The target is the PTS sugar transporter subunit IIA from Holdemanella.

Target sequence: MLSIFKRKEKEVNTVVCSDDEFVAVANGTLVPLESVSDPAFASKMMGDGIAIELSEGTICAPCNGTLDVAYPTGHAFGITRNDGVGMIIHIGVNTVESNGKGFEVLASQGQTVKAGDPLVKVDLKTLSKKYDMVTMLIVTDPNEKEISFIDCQEVKKGQVISK

Starting nanobody, numbered sequentially along the chain: QVQLVESGGGLVQAGGSLRLSCAASGRTFNILTMGWFRQAPGKEREFVAVVAVIRGFADYAHSVKGRFTISRDNAKNTVYLQMNSLKPEDTAVYYCAVVREDDSGEYYDYWGQGTQVTVSS

Backbone model:
């Protein structure tokens, strides 16, 4: 009974983000993309970017835009920022193999999002037993823009991480 | 109501190659992903590869990375699985799968009947 009322007490998104910025998708530590354990991401074959070692499991939209890819498994999302920059958010290494186990998708493909809007809840504790849960932010289409990120450091969800 | 027809399975020697095809028909708009799963005798069905319809981003099971390539022909609503450097442990029935989203955001999974791949040593 009371759980219905708790659902209406969802976290209010207070993130402030310009249409040409990216924010941290969760609390954690930024790490170089080259350091991740998957060679396809580390080699930047899929694009340049940055990664985050997660300290929490609710992953939010990194920018204002359109969620144009949302894997039903919840392990990856594609977002087109309002200025046309394309990004893939890939949650963990080899996590497609969980077939959605440990992921609760909160957003729909085609949805307009603001930075900080929740995309997926990740059971980080359970998934970390089997998977490296480093989360990769890959710029797949820079749309002729210069995209760079702040130095690797501890970050809070919604903190601007682009320069 | 998506119908999926797989083709391209067969017998191949270890180290060889096969190309699987899966043609989707019926209500094919709003397909989010197209992909492949496989089931060996006595084992559970396992994920092989998936490609997002929008952007073409692909993801693979660890056991097939670097050997298999998934691709999509937008004009034909067809997904392919190029399987190189095949091993006996790749022997399985391969199933095409599609996920479609309806107007209310609900996901529907559609599966083909499967195609047999047998890799002899």
């Amino acid at each position: 009974m009371l759980s219905i009322f708790k659902r209406k007490e969802k976290e209010v998104n207070t993130v402030v983000c310009s249409d040409d910025e990216f924010v941290a998708v969760a609390n954690g530590t930024l790490v170089p993309l080259e350091s991740v354990s998957d060679p396809a991401f580390a080699s930047k074959m899929m694009g340049d970017g940055i990664a985050i070692e997660l300290s929490e499991g609710t992953i939010c939209a990194p920018c204002n835009g359109t969620l144009d890819v949302a894997y039903p498994t919840g392990h990856a999302f594609g977002i087109t920022r309002n200025d046309g920059v394309g990004m893939i958010i890939h949650i963990g290494v080899n996590t497609v193999e969980s077939n959605g186990k440990g992921f609760e998708v909160l957003a729909s493909q085609g949805q307009t999002v603001k930075a900080g809007d929740p995309l997926v809840k990740v059971d980080l504790k359970t998934l970390s037993k089997k998977y490296d849960m480093v989360t990769m932010l890959i710029v797949t289409d820079p749309n002729e823009k210069e995209i760079s990120f702040i130095d690797c450091q501890e970050v809070k969800k919604g903190q601007v991480i682009s320069k | 109501q998506v119908q999926l027809v797989e083709s391209g399975g067969g017998l191949v020697q270890a180290g060889g190659s096969l190309r699987l095809s899966c043609a989707a028909s019926g209500r094919t708009f709003n397909i989010l992903t197209m992909g492949w799963f496989r089931q060996a005798p006595g084992k559970e069905r396992e994920f092989v590869a998936v490609v997002a319809v929008i952007r073409g981003f692909a993801d693979y099971a660890h056991s097939v990375k670097g050997r298999f390539t998934i691709s999509r022909d937008n004009a034909k609503n067809t997904v392919y699985l190029q399987m190189n450097s095949l091993k006996p442990e790749d022997t399985a029935v391969y199933y095409c799968a599609v996920v479609r989203e309806d107007d209310s955001g609900e996901y529907y999974d559609y599966w083909g009947q499967g195609t047999q791949v047998t890799v002899s040593s």

Every structure and every effect on binding described here is predicted by computation, not measured.

Trial 1 makes three replacements in the starting design: L32F in CDR1, and V50Y and R55K in CDR2. The predicted effect is strongly negative. In the parent, L32 rests on target Q109 and V50 on target Y71, while R55 forms a salt bridge with target D68 and a hydrogen bond to T80. The variant cannot be placed reliably on the target, so its contacts are unknown. The aromatic rings may be too bulky, or lysine may not reproduce arginine's bonds. The parent stays.

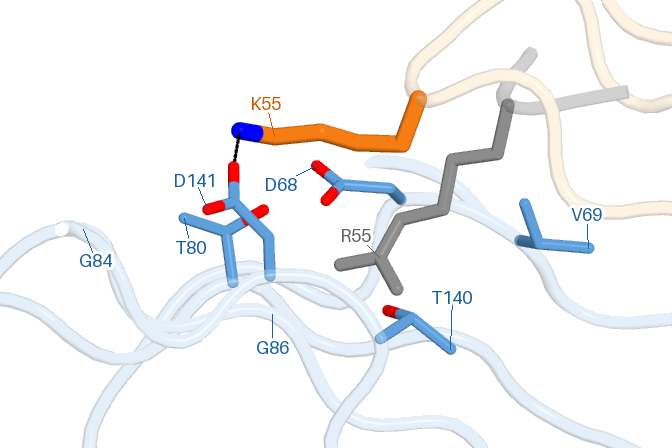
R55K near target D68, T80 and G86, with the old side chain in gray, the new one in orange and target residues in blue. Here and below, any dashes link polar atoms that lie close in one sampled model; the description keeps to bonds found in a majority of the models.

Trial 2 pairs R55F with A58P, both in CDR2. Computed binding goes down sharply. Phenylalanine cannot make the polar bonds of R55, and proline constrains the backbone where A58 only grazes target M46 and Y71. With no trustworthy model of the complex, neither replacement can be blamed individually, and the starting design remains the parent.

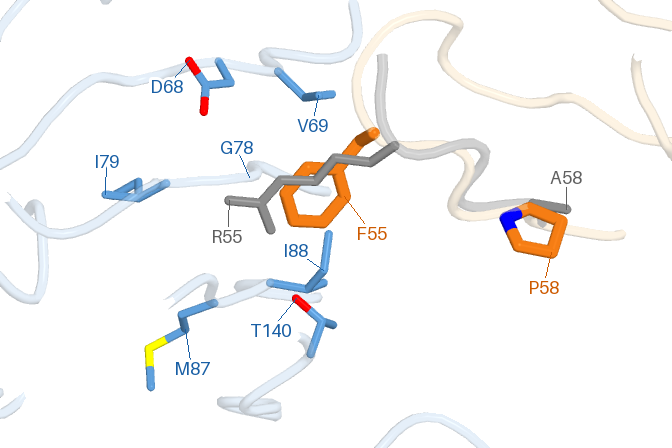
R55F and A58P, with target D68, V69, G78 and I88.

Trial 3 combines A52D, R55F and A58P in CDR2. It ranks far higher and becomes the parent. F55 trades the arginine's polar bonds for packing against target V69, G78, I79, G86 and I88, a largely nonpolar strand surface suited to a flat ring. P58 settles against target M46, and binder F57 reaches target T140. D52 keeps the alanine's contacts with target V69 and Y71 and adds a backbone hydrogen bond to Y71.

Only A52D separates this variant from trial 2, so it makes the difference in this background. It may help the loop hold a shape that presents F55, although a backbone bond does not by itself explain a need for aspartate.

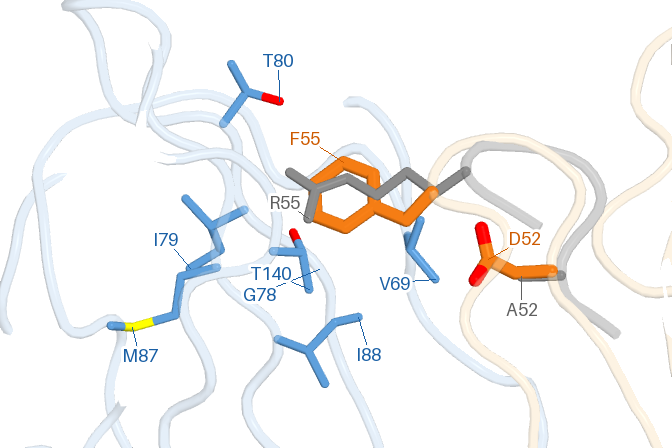
R55F and A52D, with target V69, G78, I79 and I88.

Trial 4 adds L32I in CDR1 and F55W in CDR2. The pair is expected to enhance affinity greatly, and both replacements carry forward in the new parent. I32 sits against target P72 and Q109, which leucine only brushed in the preceding model. W55 keeps the phenylalanine's contacts, extends to target M87 and hydrogen-bonds to D68. Tryptophan plausibly suits this site because it offers both a broad ring for the nonpolar surface and an NH for the acid beside it, though the gain belongs to the two replacements together.

Elsewhere, binder framework residues F37 and A61 gain contact with target N99 and E97, respectively. Binder I54 leaves target D68 and V69, and binder F57 leaves T140.

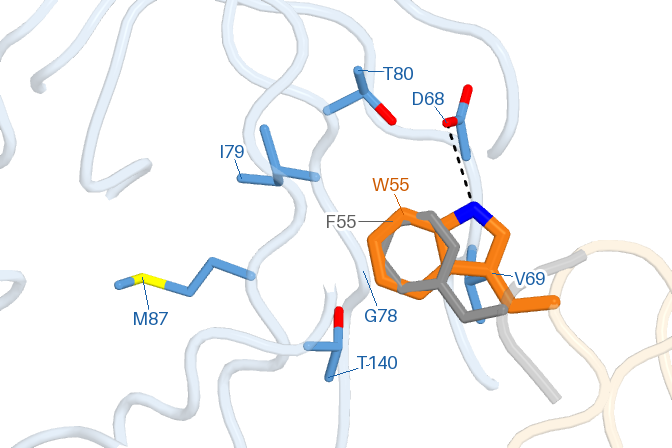
F55W, with target D68, V69, G78, I79 and M87.

Trial 5 introduces W55I in CDR2, with V99L and Y107L in CDR3. Computed binding falls steeply, so the parent is kept. Both leucines still lie against target P72. I55, however, reaches only target V69, G78 and I88, and cannot hydrogen-bond to D68. Binder I54 returns to that area, while I32, F37 and A61 lose contacts. The smaller footprint at position 55 is a likely cause, suggesting that hydrophobicity alone is not enough there.

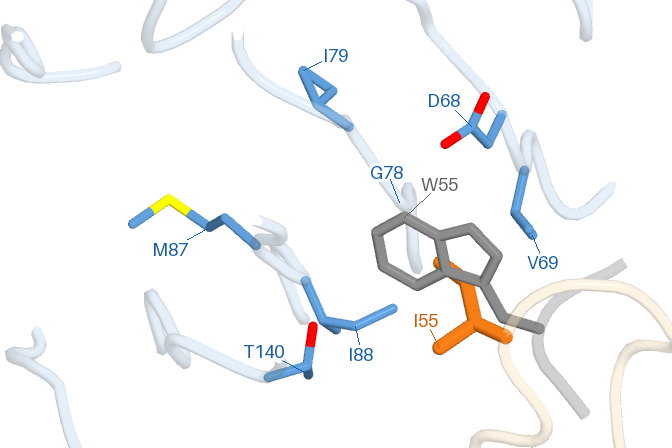
W55I, with target D68, V69, G78 and I88.

Trial 6 replaces both CDR2 aspartates, with D52T and D59N. The predicted effect is a large negative one, and the parent stands. D52 lies against target V69 and Y71, while D59 hydrogen-bonds to target H75 and H90 and touches V96. The replacements remove both negative charges, which could matter especially beside histidines, but no dependable binding geometry emerges to test that idea.

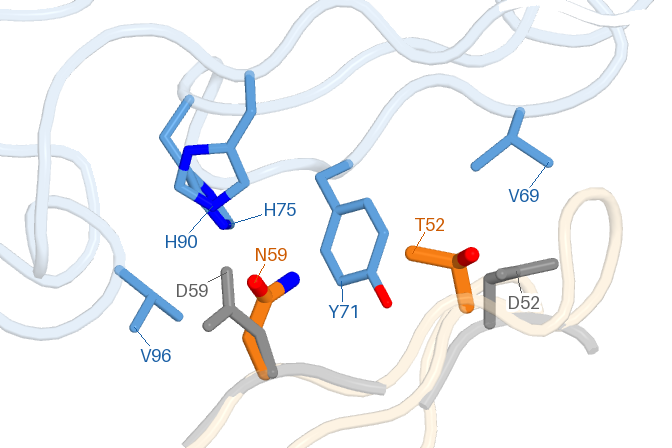
D59N and D52T laid onto the parent's pose, with target V69, Y71, H75 and H90.

Trial 7 makes V50I and D59M in CDR2. The variant ranks far below the parent and is dropped. Isoleucine adds bulk where V50 meets target Y71, and methionine offers target H75 and H90 no good substitute for a carboxylate. Either could be costly, but the variant's placement is too uncertain to tell.

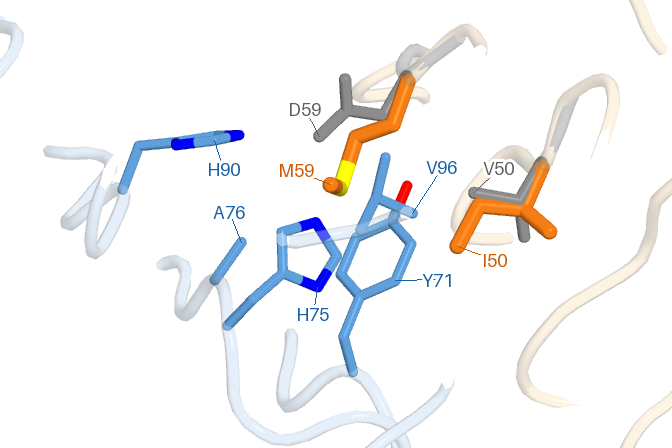
D59M and V50I laid onto the parent's pose, with target Y71, H75, H90 and V96.

Trial 8 brings F57D and D59E into CDR2. These are expected to reduce affinity severely, and neither is kept. The parent's F57 nestles against target F41, M46 and I88 and makes a backbone hydrogen bond to Y71. An aspartate would put charge into that hydrophobic patch, while glutamate at 59 preserves the charge but lengthens its reach. No reliable complex is predicted, and with F57 also changed, the trial says little about glutamate alone.

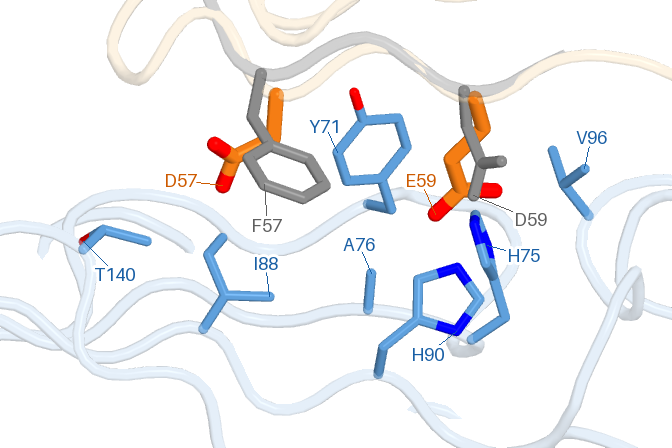
F57D and D59E laid onto the parent's pose, with target Y71, H75, I88 and H90.

Trial 9 combines V50L and D52S in CDR2 with E101K in CDR3. Computed binding goes down by a wide margin, leaving the parent in place. L50 touches target V96 as well as Y71, and S52 retains the aspartate's contacts, including the backbone bond. Where E101 only skimmed target S108 and Q109, K101 hydrogen-bonds to the Q109 backbone, as does binder Y107. Against these gains, binder W55 loses its bond to target D68, Y107 leaves P72 and F37 leaves N99. The new contacts may come at the price of a poorer overall fit.

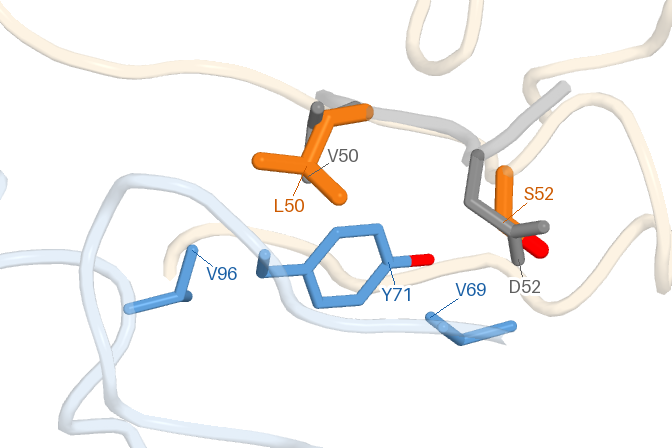
D52S and V50L, with target V69, Y71 and V96.

Trial 10 changes each CDR, with I32N, D59T and Y107L. It ranks much lower and is set aside. N32 keeps target P72 but loses Q109, and L107 stays on P72. T59 hydrogen-bonds to target H75 and touches V96, but no longer bonds to H90. Binder D52 gains a hydrogen bond to target Y71. Giving up the link between the two histidines is a plausible cost, as is the polar side chain at 32.

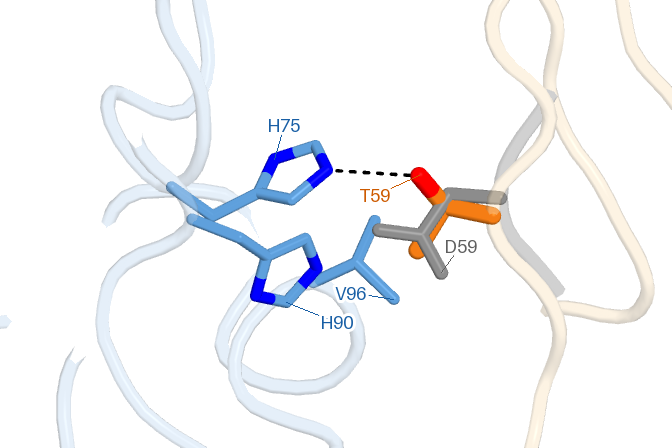
D59T, with target H75, H90 and V96.

Trial 11 tests V51T and D59M in CDR2. The predicted effect is heavily negative, and the parent is retained. Position 51 hardly meets target Y71 with either side chain. M59 spreads across target Y71, H75, A76, H90 and V96, but the hydrogen bonds to the histidines are gone. Binder W55 also loses its bond to target D68, and F37 and A61 lose their contacts. Wider packing seems a poor exchange for polar bonds here, although T51 could also disturb the nanobody itself.

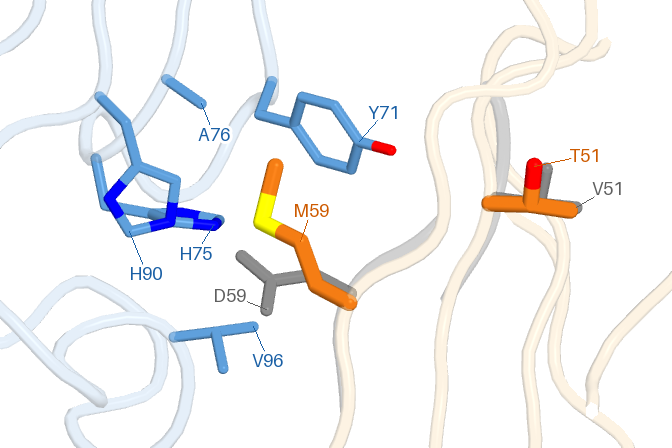
D59M and V51T, with target Y71, H75, A76, H90 and V96.

Trial 12 makes V50F in CDR2 and G105L in CDR3. A large reduction in affinity is expected, so both are discarded. Position 105 stays at the fringe, near target S108. Despite its size, F50 holds no consistent contact with the target, whereas valine rested on Y71. Binder D52 loses its backbone bond to Y71 and F37 leaves target N99, while I54 and P58 pick up target V69 and M46. The ring probably fits poorly and shifts CDR2, though replacing a glycine could also strain CDR3.

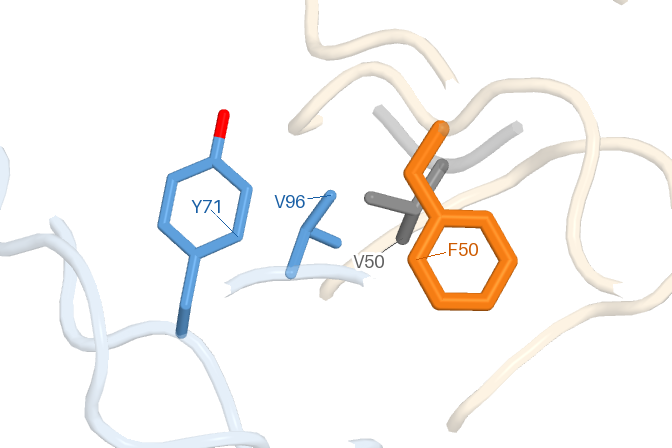
V50F, with target Y71 and V96.

Trial 13 pairs D59T in CDR2 with Y107I in CDR3. Computed binding drops far below that of the parent, which stays. The replacements remove the carboxylate facing target H75 and H90 and the ring lying on target P72. This variant has no credible docked structure, so the incomplete histidine bonding of T59 in trial 10 is only a possible explanation.

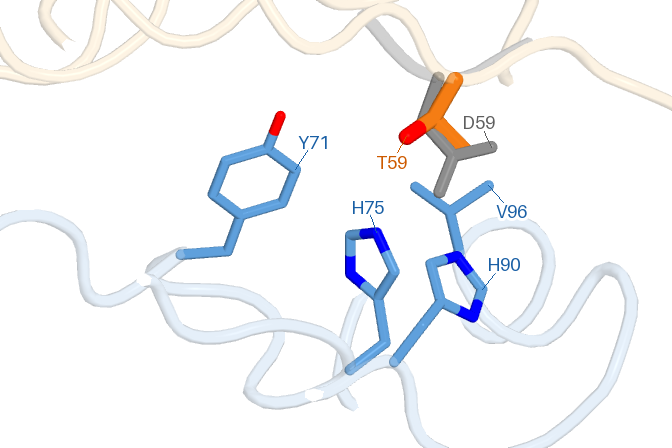
D59T, with target Y71, H75, H90 and V96.

Trial 14 introduces F57M and D59S in CDR2. The variant ranks far lower and is not carried forward. M57 keeps target I88 and the backbone bond to Y71, but lies against V69 and Y71 in place of F41 and M46. S59 bonds to target H75 and touches V96, leaving H90 without its partner. Both positions appear to fill only part of their former roles, and either may account for the loss.

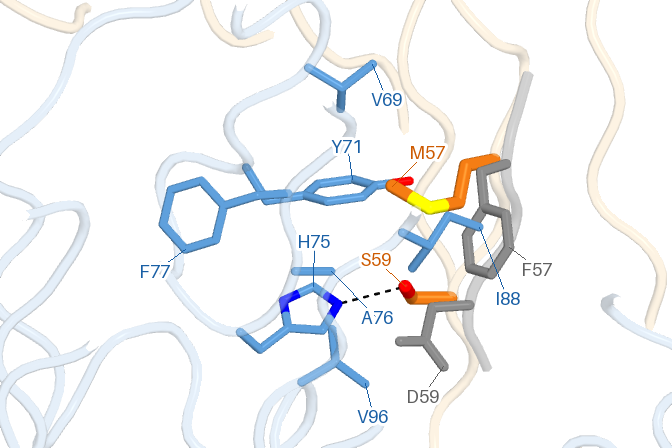
F57M and D59S, with target V69, Y71, H75, I88 and V96.

Trial 15 combines I32P in CDR1 with D59S in CDR2. The predicted effect is again strongly negative, and the parent holds. Proline could reshape the loop where I32 meets target P72 and Q109, and serine bonded to only one target histidine in trial 14. The complex is too poorly defined to confirm either reading.

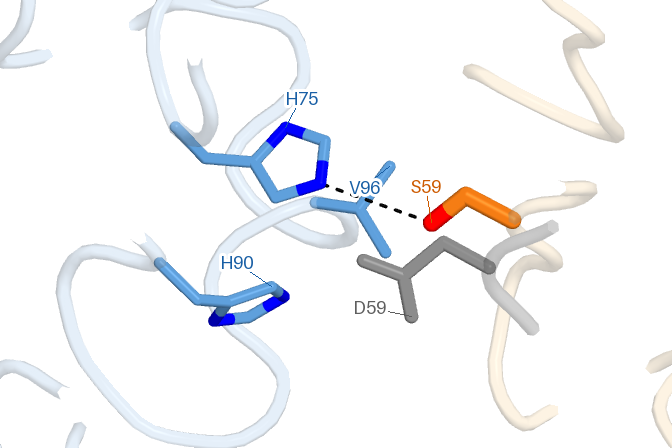
D59S, with target H75, H90 and V96.

Trial 16 makes W55L in CDR2 and Y107T in CDR3. Computed binding goes down substantially, and neither is adopted. Like isoleucine before it, L55 covers only target V69, G78 and I88 and has no bond to D68. T107 loses the tyrosine's hold on target P72. Binder I54 regains target V69, but that apparently does not compensate for the loss of the two aromatic rings.

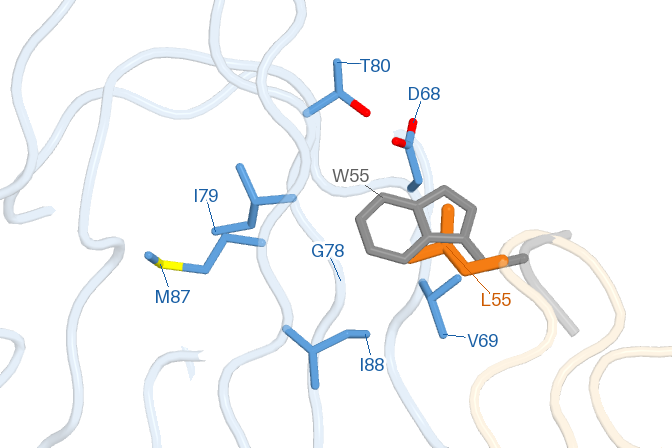
W55L, with target D68, V69, G78 and I88.

Trial 17 brings together W55R and D59N in CDR2 and Y107Q in CDR3. The combination is expected to reduce affinity markedly, and the parent is unchanged. R55 forms a salt bridge with target D68, hydrogen-bonds to T80, T140 and the I79 backbone, and touches V69, G78 and I88. N59 bonds to both target histidines and Q107 stays on target P72, while binder F37 loses target N99. These plentiful contacts do not readily explain the result. The tryptophan's broad ring or the aspartate's charge may provide something that hydrogen bonds alone do not.

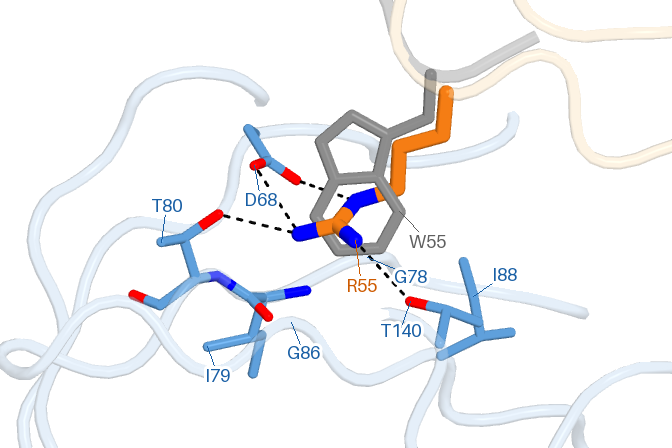
W55R, with target D68, I79, T80 and T140.

The best design overall is that of trial 4. It carries L32I, A52D, F55W by way of R55F, and A58P, so the net change at position 55 is R55W. It ranks far above the starting design, with a confidently predicted interface.

Final sequence: QVQLVESGGGLVQAGGSLRLSCAASGRTFNIITMGWFRQAPGKEREFVAVVDVIWGFPDYAHSVKGRFTISRDNAKNTVYLQMNSLKPEDTAVYYCAVVREDDSGEYYDYWGQGTQVTVSS

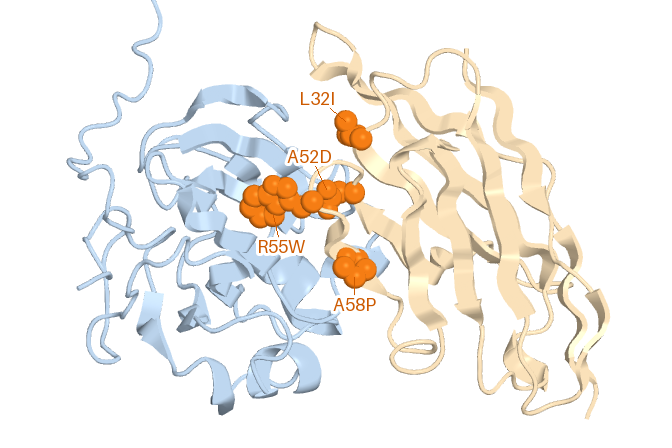
The whole final complex, with the target in pale blue, the binder in pale orange and the side chains that differ from the start as orange spheres.

The predictions favor an interface carried by CDR2. At binder position 55 they favor tryptophan, covering the target strands around V69, G78 and I88 while hydrogen-bonding to D68. At 57 they favor phenylalanine against target F41, M46 and I88, and at 59 an aspartate between target H75 and H90. Around target Y71, they favor a compact valine at binder position 50 and aspartate at 52, the one replacement whose benefit is isolated, in a loop that also has P58.

Binder I32, V99 and Y107 supply packing around target P72. The framework extends the interface, with F37 on target N99, F47 on V96 and E97, A61 and H62 at E97, and K65 bonded to D38 and N94. These framework positions are never varied, so their importance is untested.

The predictions argue against aliphatic side chains or a return to arginine at 55, larger residues at 50, giving up the ring at 57 or 107, and replacing either aspartate. Each warning comes from replacements made in combination, and the most repeated concerns D59, since every variant that changes it ranks far lower. Above all, the models favor keeping these CDR2 interactions intact over adding contacts that disturb them.